# Mutating a nanobody against a Nocardia DUF6573 family protein

The target, a DUF6573 family protein from Nocardia: MFENAEVIHSYTRAQAIAEGFLFDVTEAARAEQFRLPVALAPHAYAEAIDYDDNTDAHTARITAVLSAARAAIRDLPESAYRGEFQIDRGEGDAEPDLLTLIAHCGPSDQGEPVITIMRPADD

The starting nanobody, numbered sequentially along its chain: QVQLQESGGGLVQPGGSLRLSCAASGDISSFKEGGWYRQSPGKQRELVATIDSDGSTFHVYSVKGRFTISRENAKNAWYLQMNSLKPEDTGVYYCHASLGPYRASWGQGTQVTVSS

The two are predicted to dock like this:
Amino acid sequence: MFENAEVIHSYTRAQAIAEGFLFDVTEAARAEQFRLPVALAPHAYAEAIDYDDNTDAHTARITAVLSAARAAIRDLPESAYRGEFQIDRGEGDAEPDLLTLIAHCGPSDQGEPVITIMRPADD
Amino acid sequence: QVQLQESGGGLVQPGGSLRLSCAASGDISSFKEGGWYRQSPGKQRELVATIDSDGSTFHVYSVKGRFTISRENAKNAWYLQMNSLKPEDTGVYYCHASLGPYRASWGQGTQVTVSS
């Protein structure tokens, strides 16, 4: 448990984004009909977005992740805080490369709801 | 609270090797995985590699086959062996302990410079 350095050890979501631990994709998420701020956790970003030398594809991959997450969330009961979905890193090639992710809704620094996309192992 | 101390950075020529060490102390039972991030000038920190308490490892694409993370449970330490270093690997390397998807502890950083 964090103790005497509560401000320092209270590693906020805002700090996590500023330091690159979380990837803020809120602007792209608005285009995909999200109403809440959205970030990708480090492993999810590395595996879903930055998994090869094709950096030009990163924007499209972010959109694909957000589109799949949005579709999964749309079908959930309103009380749900967690939705599981898959993306295809094969990008339509003959050999699919499926990656399972979750979209998790929880409180941010002031208690406001935010979405974090992560691996199931990170949940 | 977890305290992290890095060592092993330095100046090396392209193609060279370095080994970074991270020692964890304090409330080490609270973290889920250890790892390394790096920050190049003008960029945000980026994930390099992680190792969890069970020894499962992850390496980002850009370092696969060149960098290897390992763990020594008895010493609460993890290491990053960096081979075939490139100028693009230049940056400050931070030891990292994850307490969950939103929370981390960081070391102070150790400079790695790859330059001819």

None of these binders was made or tested; all structures and effects on binding are predictions.

## Round 1

Phe58Tyr/Arg103Leu changed two nanobody residues. Phe58, in CDR2, lay against the target's helical residues His43, Ala46 and Glu47, while Arg103, in CDR3, only grazed the target's Tyr11 and Phe21.

The pair was predicted to weaken binding and was dropped. Both replacements kept the same neighbors, although framework Tyr61 lost its hydrogen bond to the target's Asp53. The contacts do not show which mutation was responsible.

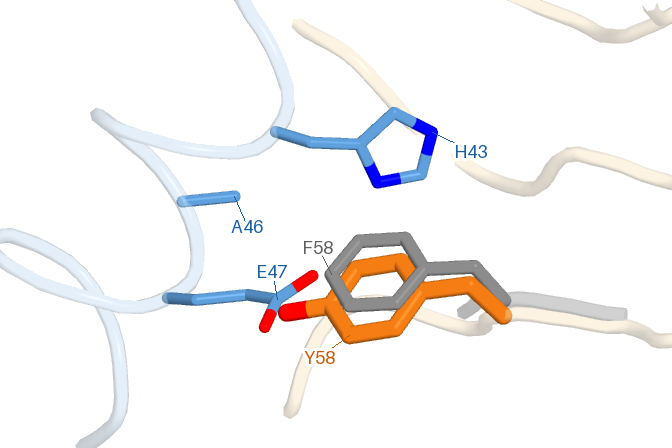
Phe58Tyr beside His43, Ala46 and Glu47, with the old side chain gray, the new one orange and target residues blue. Throughout, dashed lines are the polar contacts of just the one model drawn; the text counts only contacts that most of the models share.

## Round 2

Leu99Phe/Tyr102Phe altered CDR3, where Leu99 had no lasting contact and Tyr102 hydrogen-bonded to the target's His104.

The variant ranked about level with the starting design, which was retained. Phe99 found no partner, and Phe102, lacking a hydroxyl, merely brushed the target's Tyr11. Tyr61 again lost its bond, so both hydrogen bonds appeared dispensable.

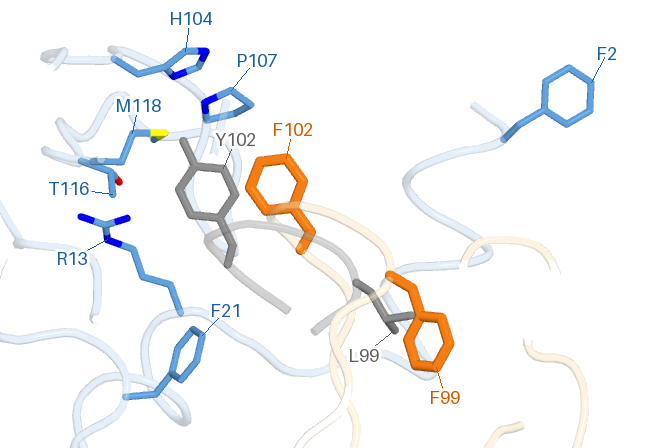
Tyr102Phe and Leu99Phe, with target residues including Phe21, His104 and Thr116.

## Round 3

Glu33Gly/Thr50Phe/Tyr102Glu replaced three hydrogen-bonding residues. Glu33 in CDR1 and Thr50 in CDR2 both bonded to the target's His43, and Tyr102 to its His104.

Binding was predicted to be far weaker, and the variant was discarded. It could not be placed reliably on the target. Removing both polar partners of His43 while adding a bulky ring was a plausible cause.

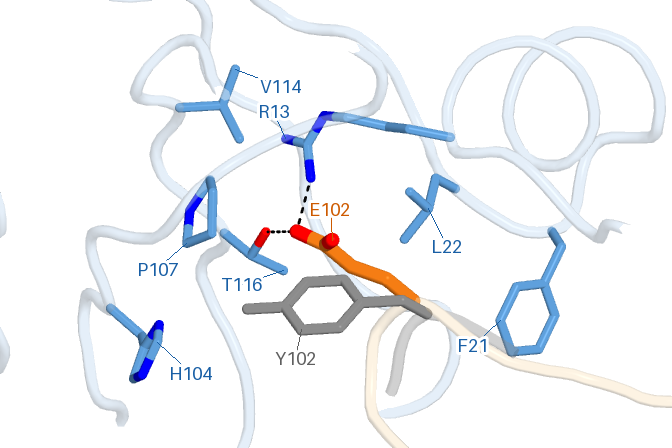
Tyr102Glu among target residues including Arg13, His104 and Thr116.

## Round 4

Glu33Thr/Arg103Met shortened one partner of the target's His43 and removed the charge beside its Tyr11 and Phe21.

This variant ranked much lower and was set aside. Neither new residue held a contact, and framework Trp106 lost its hydrogen bond to the target's Tyr11. Threonine was probably too short to reach His43, though methionine may have contributed.

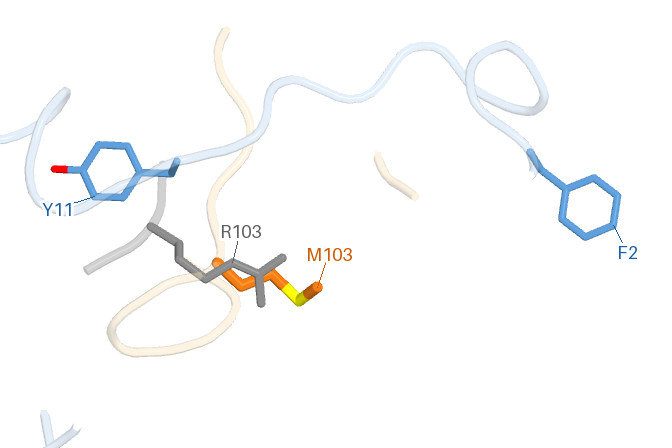
Arg103Met with the target's Phe2 and Tyr11.

## Round 5

Asp27Glu/Pro101Phe lengthened a CDR1 residue with no stable contact and replaced the CDR3 proline resting on the target's Met118.

The mutations were predicted to be harmless but brought no gain, so the starting design stayed. Phe101 still leaned on Met118, and Tyr102 gained hydrogen bonds to the target's Arg13 and Thr116. Either nonpolar ring apparently suited the methionine.

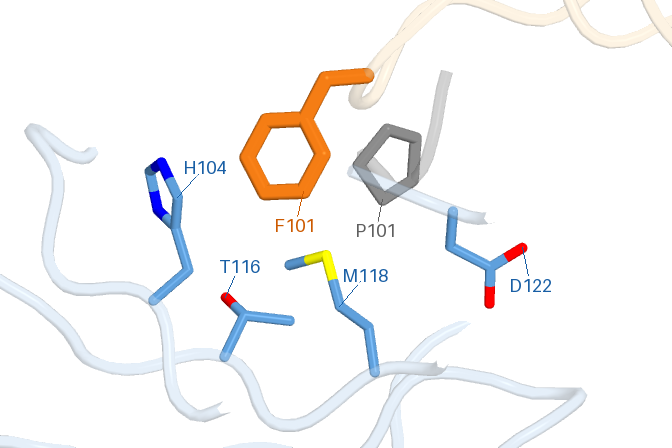
Pro101Phe near the target's His104, Thr116, Met118 and Asp122.

## Round 6

His96Phe/Gly100Leu/Ala104Tyr enlarged three CDR3 residues around the target's Phe21. His96 pressed against that ring, Gly100 skimmed it, and Ala104 touched both it and the target's Tyr11.

The resulting design was predicted to bind more weakly and was not kept. Phe96 and Leu100 lost touch with the target, and Tyr104 retained only Phe21. Although the nanobody's Lys32 reached the target's Asp122, the added bulk seemed to fit this aromatic patch poorly.

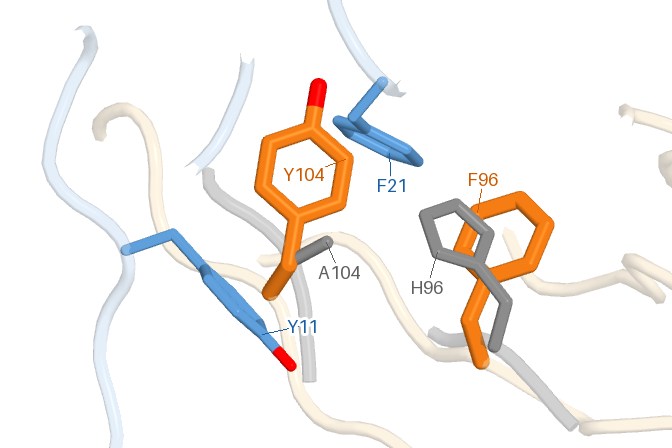
Ala104Tyr and His96Phe with the target's Tyr11 and Phe21.

## Round 7

Thr50Ile/Phe58Ile/Arg103Lys changed both CDR2 residues lying against the target's His43, along with the arginine skirting its Tyr11 and Phe21.

The combination ranked far lower and was abandoned. No dependable binding arrangement emerged. Isoleucine offers neither threonine's hydroxyl nor phenylalanine's flat face, and either loss could have mattered beside the histidine.

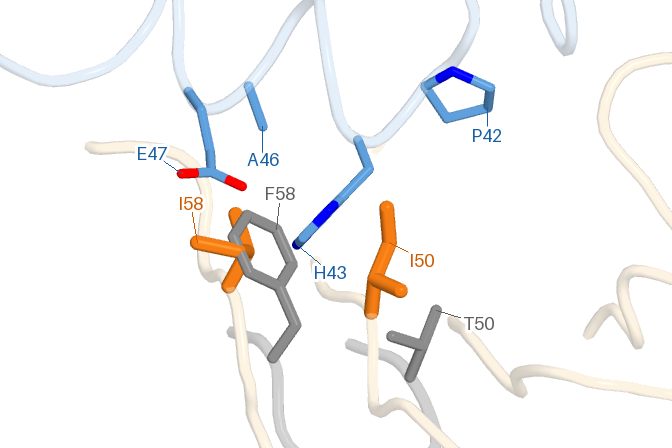
Phe58Ile and Thr50Ile by the target's Pro42, His43, Ala46 and Glu47.

## Round 8

Arg103Gly/Ser105Asn removed the long side chain grazing the target's Tyr11 and Phe21 and changed a CDR3 serine with no persistent contact.

Together they were predicted to strengthen binding, and this became the best design so far. Gly103 remained peripheral, Asn105 found no partner, and Trp106 stopped resting on Tyr11. No new contact explained the gain; perhaps the loop settled more easily without arginine.

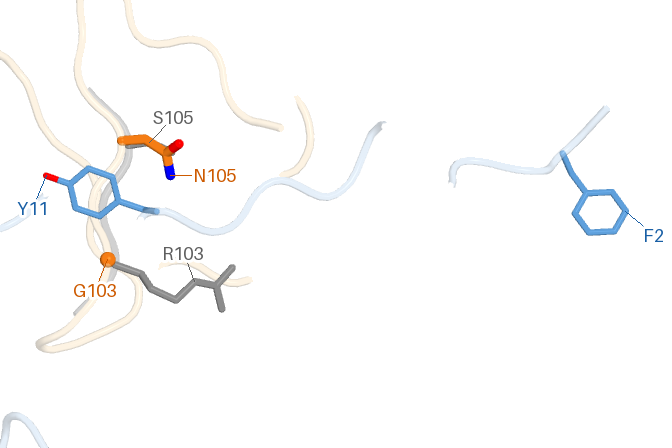
Arg103Gly and Ser105Asn with the target's Phe2 and Tyr11.

## Round 9

Ser30Arg/Tyr102Leu/Gly103Ser built on that design. Ser30, in CDR1, had no regular partner, Tyr102 bonded to the target's His104, and Gly103 lightly touched its Tyr11 and Phe21.

The variant ranked higher, and all three mutations were carried forward. Leu102 settled against Thr116 on a target strand, while framework Leu47 gained contact with the target's His43 and Pro101 left its Met118. Arg30 made no steady contact, and Ser103 only brushed Phe21. Leucine may have suited threonine's methyl group, but its contribution was not isolated.

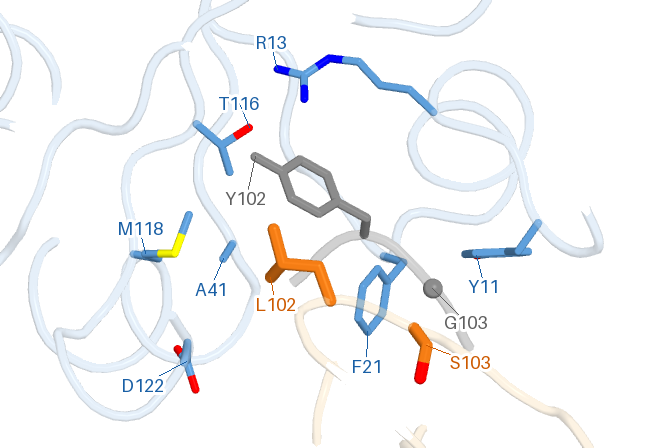
Tyr102Leu and Gly103Ser, with target residues including Tyr11, Phe21 and Thr116.

## Round 10

Thr50Asn/Phe58Tyr changed the threonine bonded to the target's His43 and the ring covering its His43, Ala46 and Glu47.

The pair was predicted to be very harmful, leaving the round 9 design in place. The model gave no trustworthy complex. Since Tyr58 had kept its contacts in round 1, suspicion fell mainly on Asn50, whose polar group sits differently from threonine's.

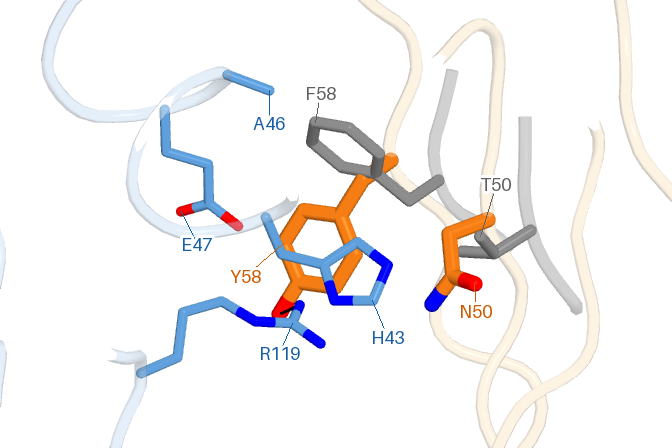
Phe58Tyr and Thr50Asn with the target's His43, Ala46, Glu47 and Arg119.

## Round 11

Leu99Ser/Pro101Leu replaced a leucine without a stable partner and the proline that now lay against the target's Asp123.

Predicted binding was essentially unchanged, and neither mutation was adopted. Ser99 stayed uninvolved, while Leu101 met the target's Phe21 and Ala41. Leu102 traded the target's Thr116 for Arg13, and Ala104 lost Phe21, so gains and losses may have cancelled.

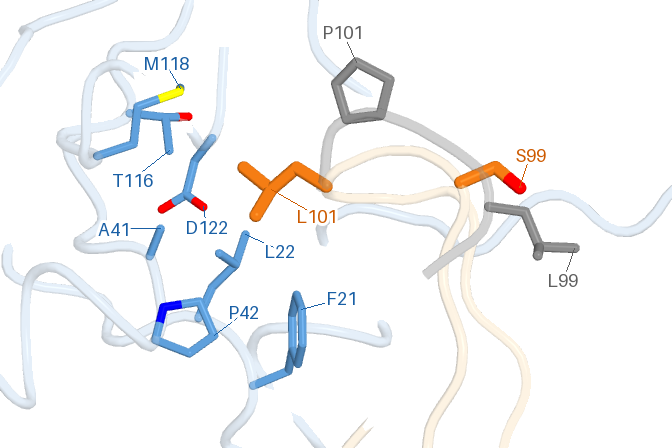
Pro101Leu and Leu99Ser, with target residues including Phe21, Ala41 and Met118.

## Round 12

Asp52Glu/Ser98Ala/Ser103Leu altered the nanobody's Asp52 in CDR2 and Ser98 in CDR3, neither in steady contact, and the serine brushing the target's Phe21.

The design ranked lower and was passed over. Glu52 just reached the target's Arg119, Ala98 and Leu103 held no contacts, and Leu102 left the target's Thr116. A larger residue at 103 may have displaced its neighbor.

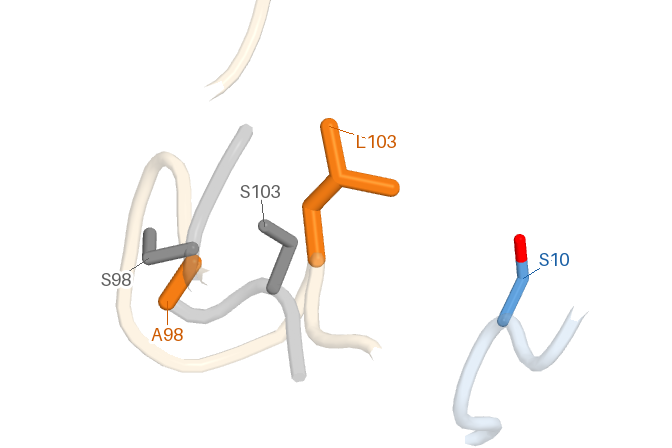
Ser103Leu and Ser98Ala with the target's Ser10.

## Round 13

Ser103Leu/Asn105Ser enlarged the residue at the edge of the target's Phe21 and restored the original serine at 105, where asparagine had no partner.

Weaker binding was predicted, so the mutations were dropped. Both new residues grazed the target's His9, while Leu102 lost the target's Thr116 and Ala104 lost its Tyr11 and Phe21. CDR3 appeared to have slipped off the aromatic patch.

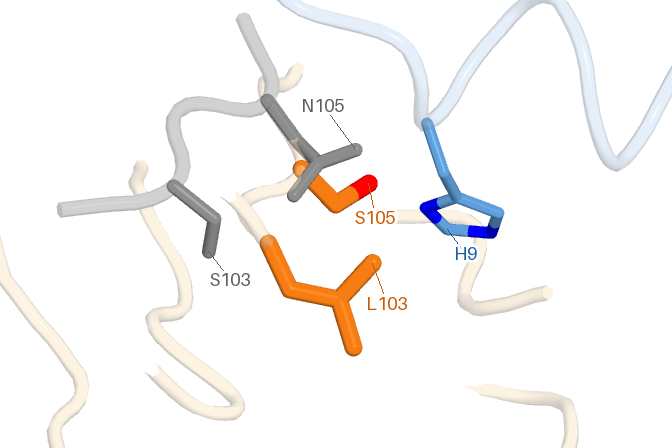
Ser103Leu and Asn105Ser beside the target's His9.

## Round 14

Ser98Ala/Ser103Leu repeated round 12 without the CDR2 mutation. Of the two serines, only Ser103 touched the target, lightly, at Phe21.

This pair also ranked below the best design so far and was not retained. Neither replacement engaged the target, and Leu102 again left Thr116. Asp52Glu was therefore not needed for the decline, and Leu103 was the common suspect.

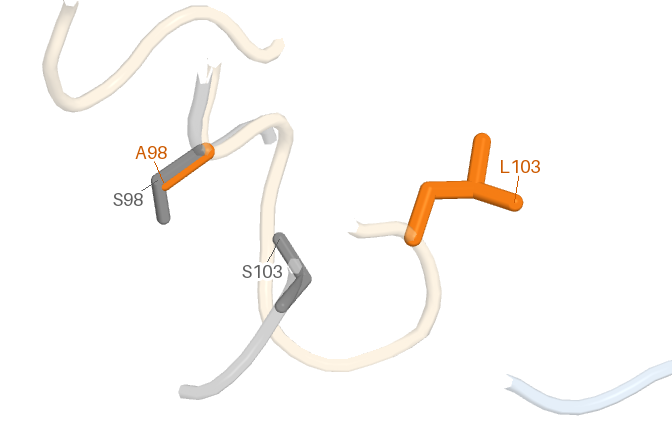
Ser103Leu and Ser98Ala, with the old binder laid onto the new pose and no target residue near enough to draw.

## Round 15

Pro101Tyr/Leu102Pro/Ala104Phe changed three CDR3 contacts: Pro101 with the target's Asp123, Leu102 with its Thr116, and Ala104 with its Tyr11 and Phe21.

The set was predicted to be harmful and was left behind. The nanobody shifted, and Tyr101 lay on the target's Met118, hydrogen-bonding to Thr116 and, backbone to backbone, to Asp122. However, Pro102 lost contact and Phe104 kept only Phe21, as Tyr104 had. The new bonds apparently did not compensate.

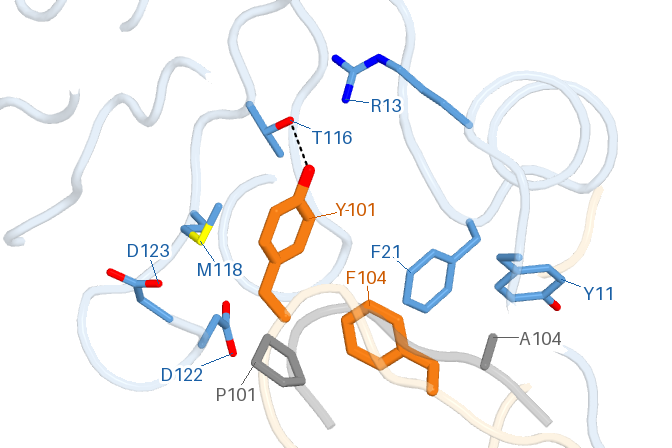
Pro101Tyr and Ala104Phe among target residues including Tyr11, Phe21, Thr116 and Asp122.

## Round 16

Thr50Asp/Leu102Phe/Ala104Asp replaced the residues touching the target's His43, Thr116 and Tyr11/Phe21 patch, respectively.

The variant was predicted to bind much more weakly and was discarded. Phe102 lost contact, but Asp50 kept the His43 hydrogen bond and Asp104 stayed against both rings. Partly burying two carboxylates probably cost more than those contacts returned, since charged groups give up water reluctantly.

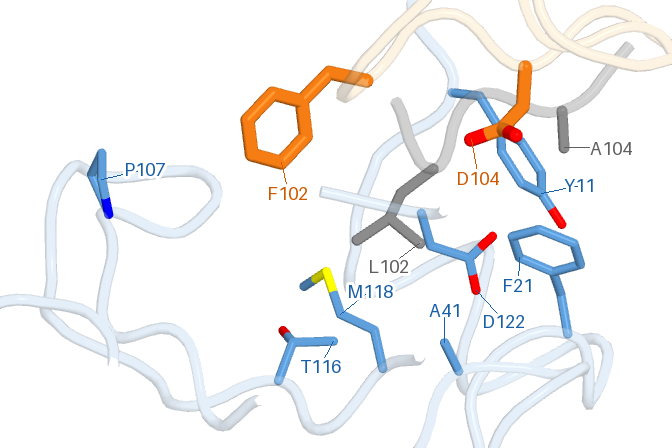
Ala104Asp and Leu102Phe, with target residues including Tyr11, Phe21 and Thr116.

## Round 17

Asp52Glu/Ser103Leu lengthened the nanobody's uninvolved aspartate and enlarged the serine bordering the target's Phe21.

The pair ranked far lower and was rejected. In a shifted pose, Glu52 formed a salt bridge with the target's Arg119, and Leu103 met its Ile8 and Ser10. Meanwhile, Tyr37, Leu102 and Ala104 lost the target's Pro42, Thr116 and Tyr11, respectively. That displacement may have been costly, though why Ser98Ala softened the drop in round 12 remained unclear.

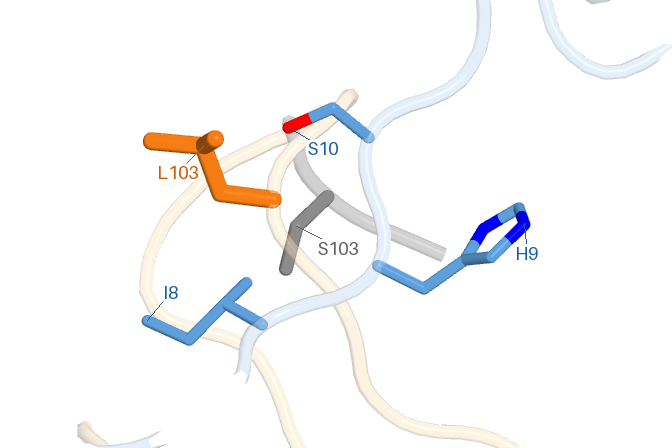
Ser103Leu beside the target's Ile8, His9 and Ser10.

## Round 18

Glu33Asn/His96Asp/Pro101Tyr targeted three interface positions. Glu33 bonded to the target's His43 and now formed a salt bridge with its Arg119, despite the like-charged Asp122 nearby. His96 touched the target's Phe21, and Pro101 its Asp123.

These mutations were predicted to weaken binding severely and were not adopted. The complex could not be modelled with confidence. Losing the salt bridge and placing a negative charge against an aromatic ring were both plausible causes.

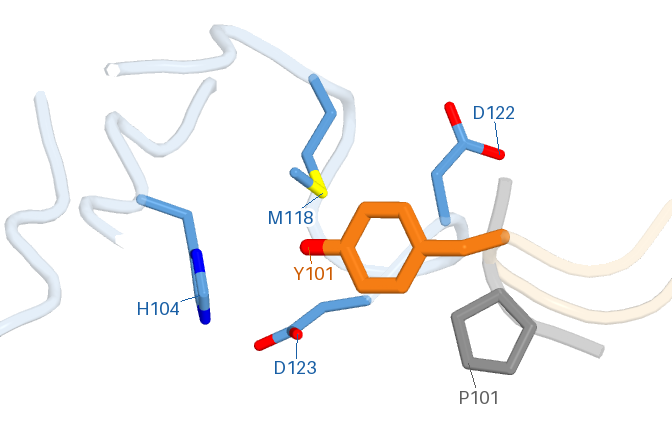
Pro101Tyr, laid onto the earlier design's pose, with the target's His104, Met118, Asp122 and Asp123.

## Round 19

Thr50Val/Phe58Asp/Leu102Tyr changed the threonine bonded to the target's His43, the ring over its His43, Ala46 and Glu47, and the leucine on its Thr116.

The variant ranked much lower and was dropped. The pose shifted, Tyr102 bonded to the backbone of the target's Pro107, and Glu33 lost its salt bridge. Val50 touched His43 without a hydrogen bond, while Asp58 supplied one but sat near the negative Glu47. Repulsion and the missing hydroxyl probably both hurt.

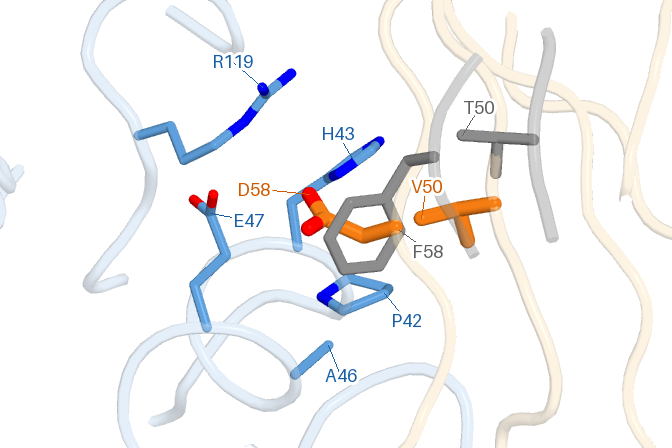
Phe58Asp and Thr50Val with target residues including His43, Glu47 and Arg119.

## What this target wants from a binder

The best design overall came from round 9 and ranked above the start, carrying Ser30Arg/Tyr102Leu/Arg103Ser/Ser105Asn: QVQLQESGGGLVQPGGSLRLSCAASGDISRFKEGGWYRQSPGKQRELVATIDSDGSTFHVYSVKGRFTISRENAKNAWYLQMNSLKPEDTGVYYCHASLGPLSANWGQGTQVTVSS

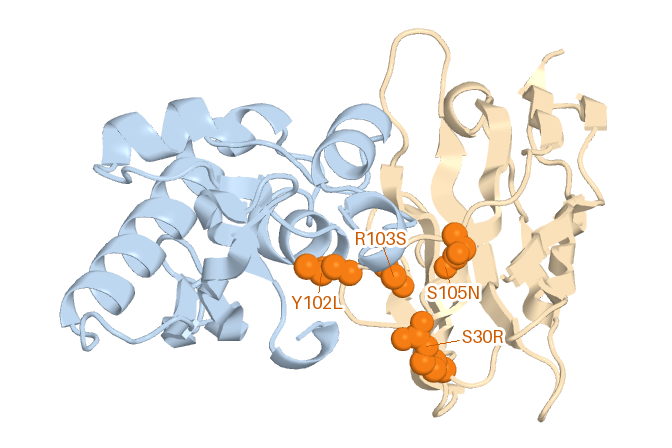
The final complex, with the target pale blue, the binder pale orange and side chains that differ from the start as orange spheres.

Around the target's His43, the predictions favored keeping the nanobody's Glu33 as a long acidic partner, Thr50 as a small hydrogen-bonding one, and Phe58 as an aromatic cover. Every variant changing 33 or 50 ranked far lower, although each carried other mutations.

At the target's Tyr11/Phe21 patch, they favored His96 and a small, uncharged Ala104. The framework, never mutated, also carried the modelled interface: Tyr37 and Leu47 met the target's Pro42, Tyr37 and Trp106 its Phe21, and Tyr61 its loop from Tyr51 to Asp53.

Elsewhere in CDR3, the predictions favored glycine or serine at 103, in a design that paired the serine with a nonpolar Leu102 against the target's Thr116. Position 99 appeared tolerant, and 101 accepted phenylalanine or leucine. They disfavored leucine at 103, large rings at 104, and combinations placing aspartate at 50, 58, 96 or 104. New hydrogen bonds and salt bridges did not rescue variants that shifted the pose.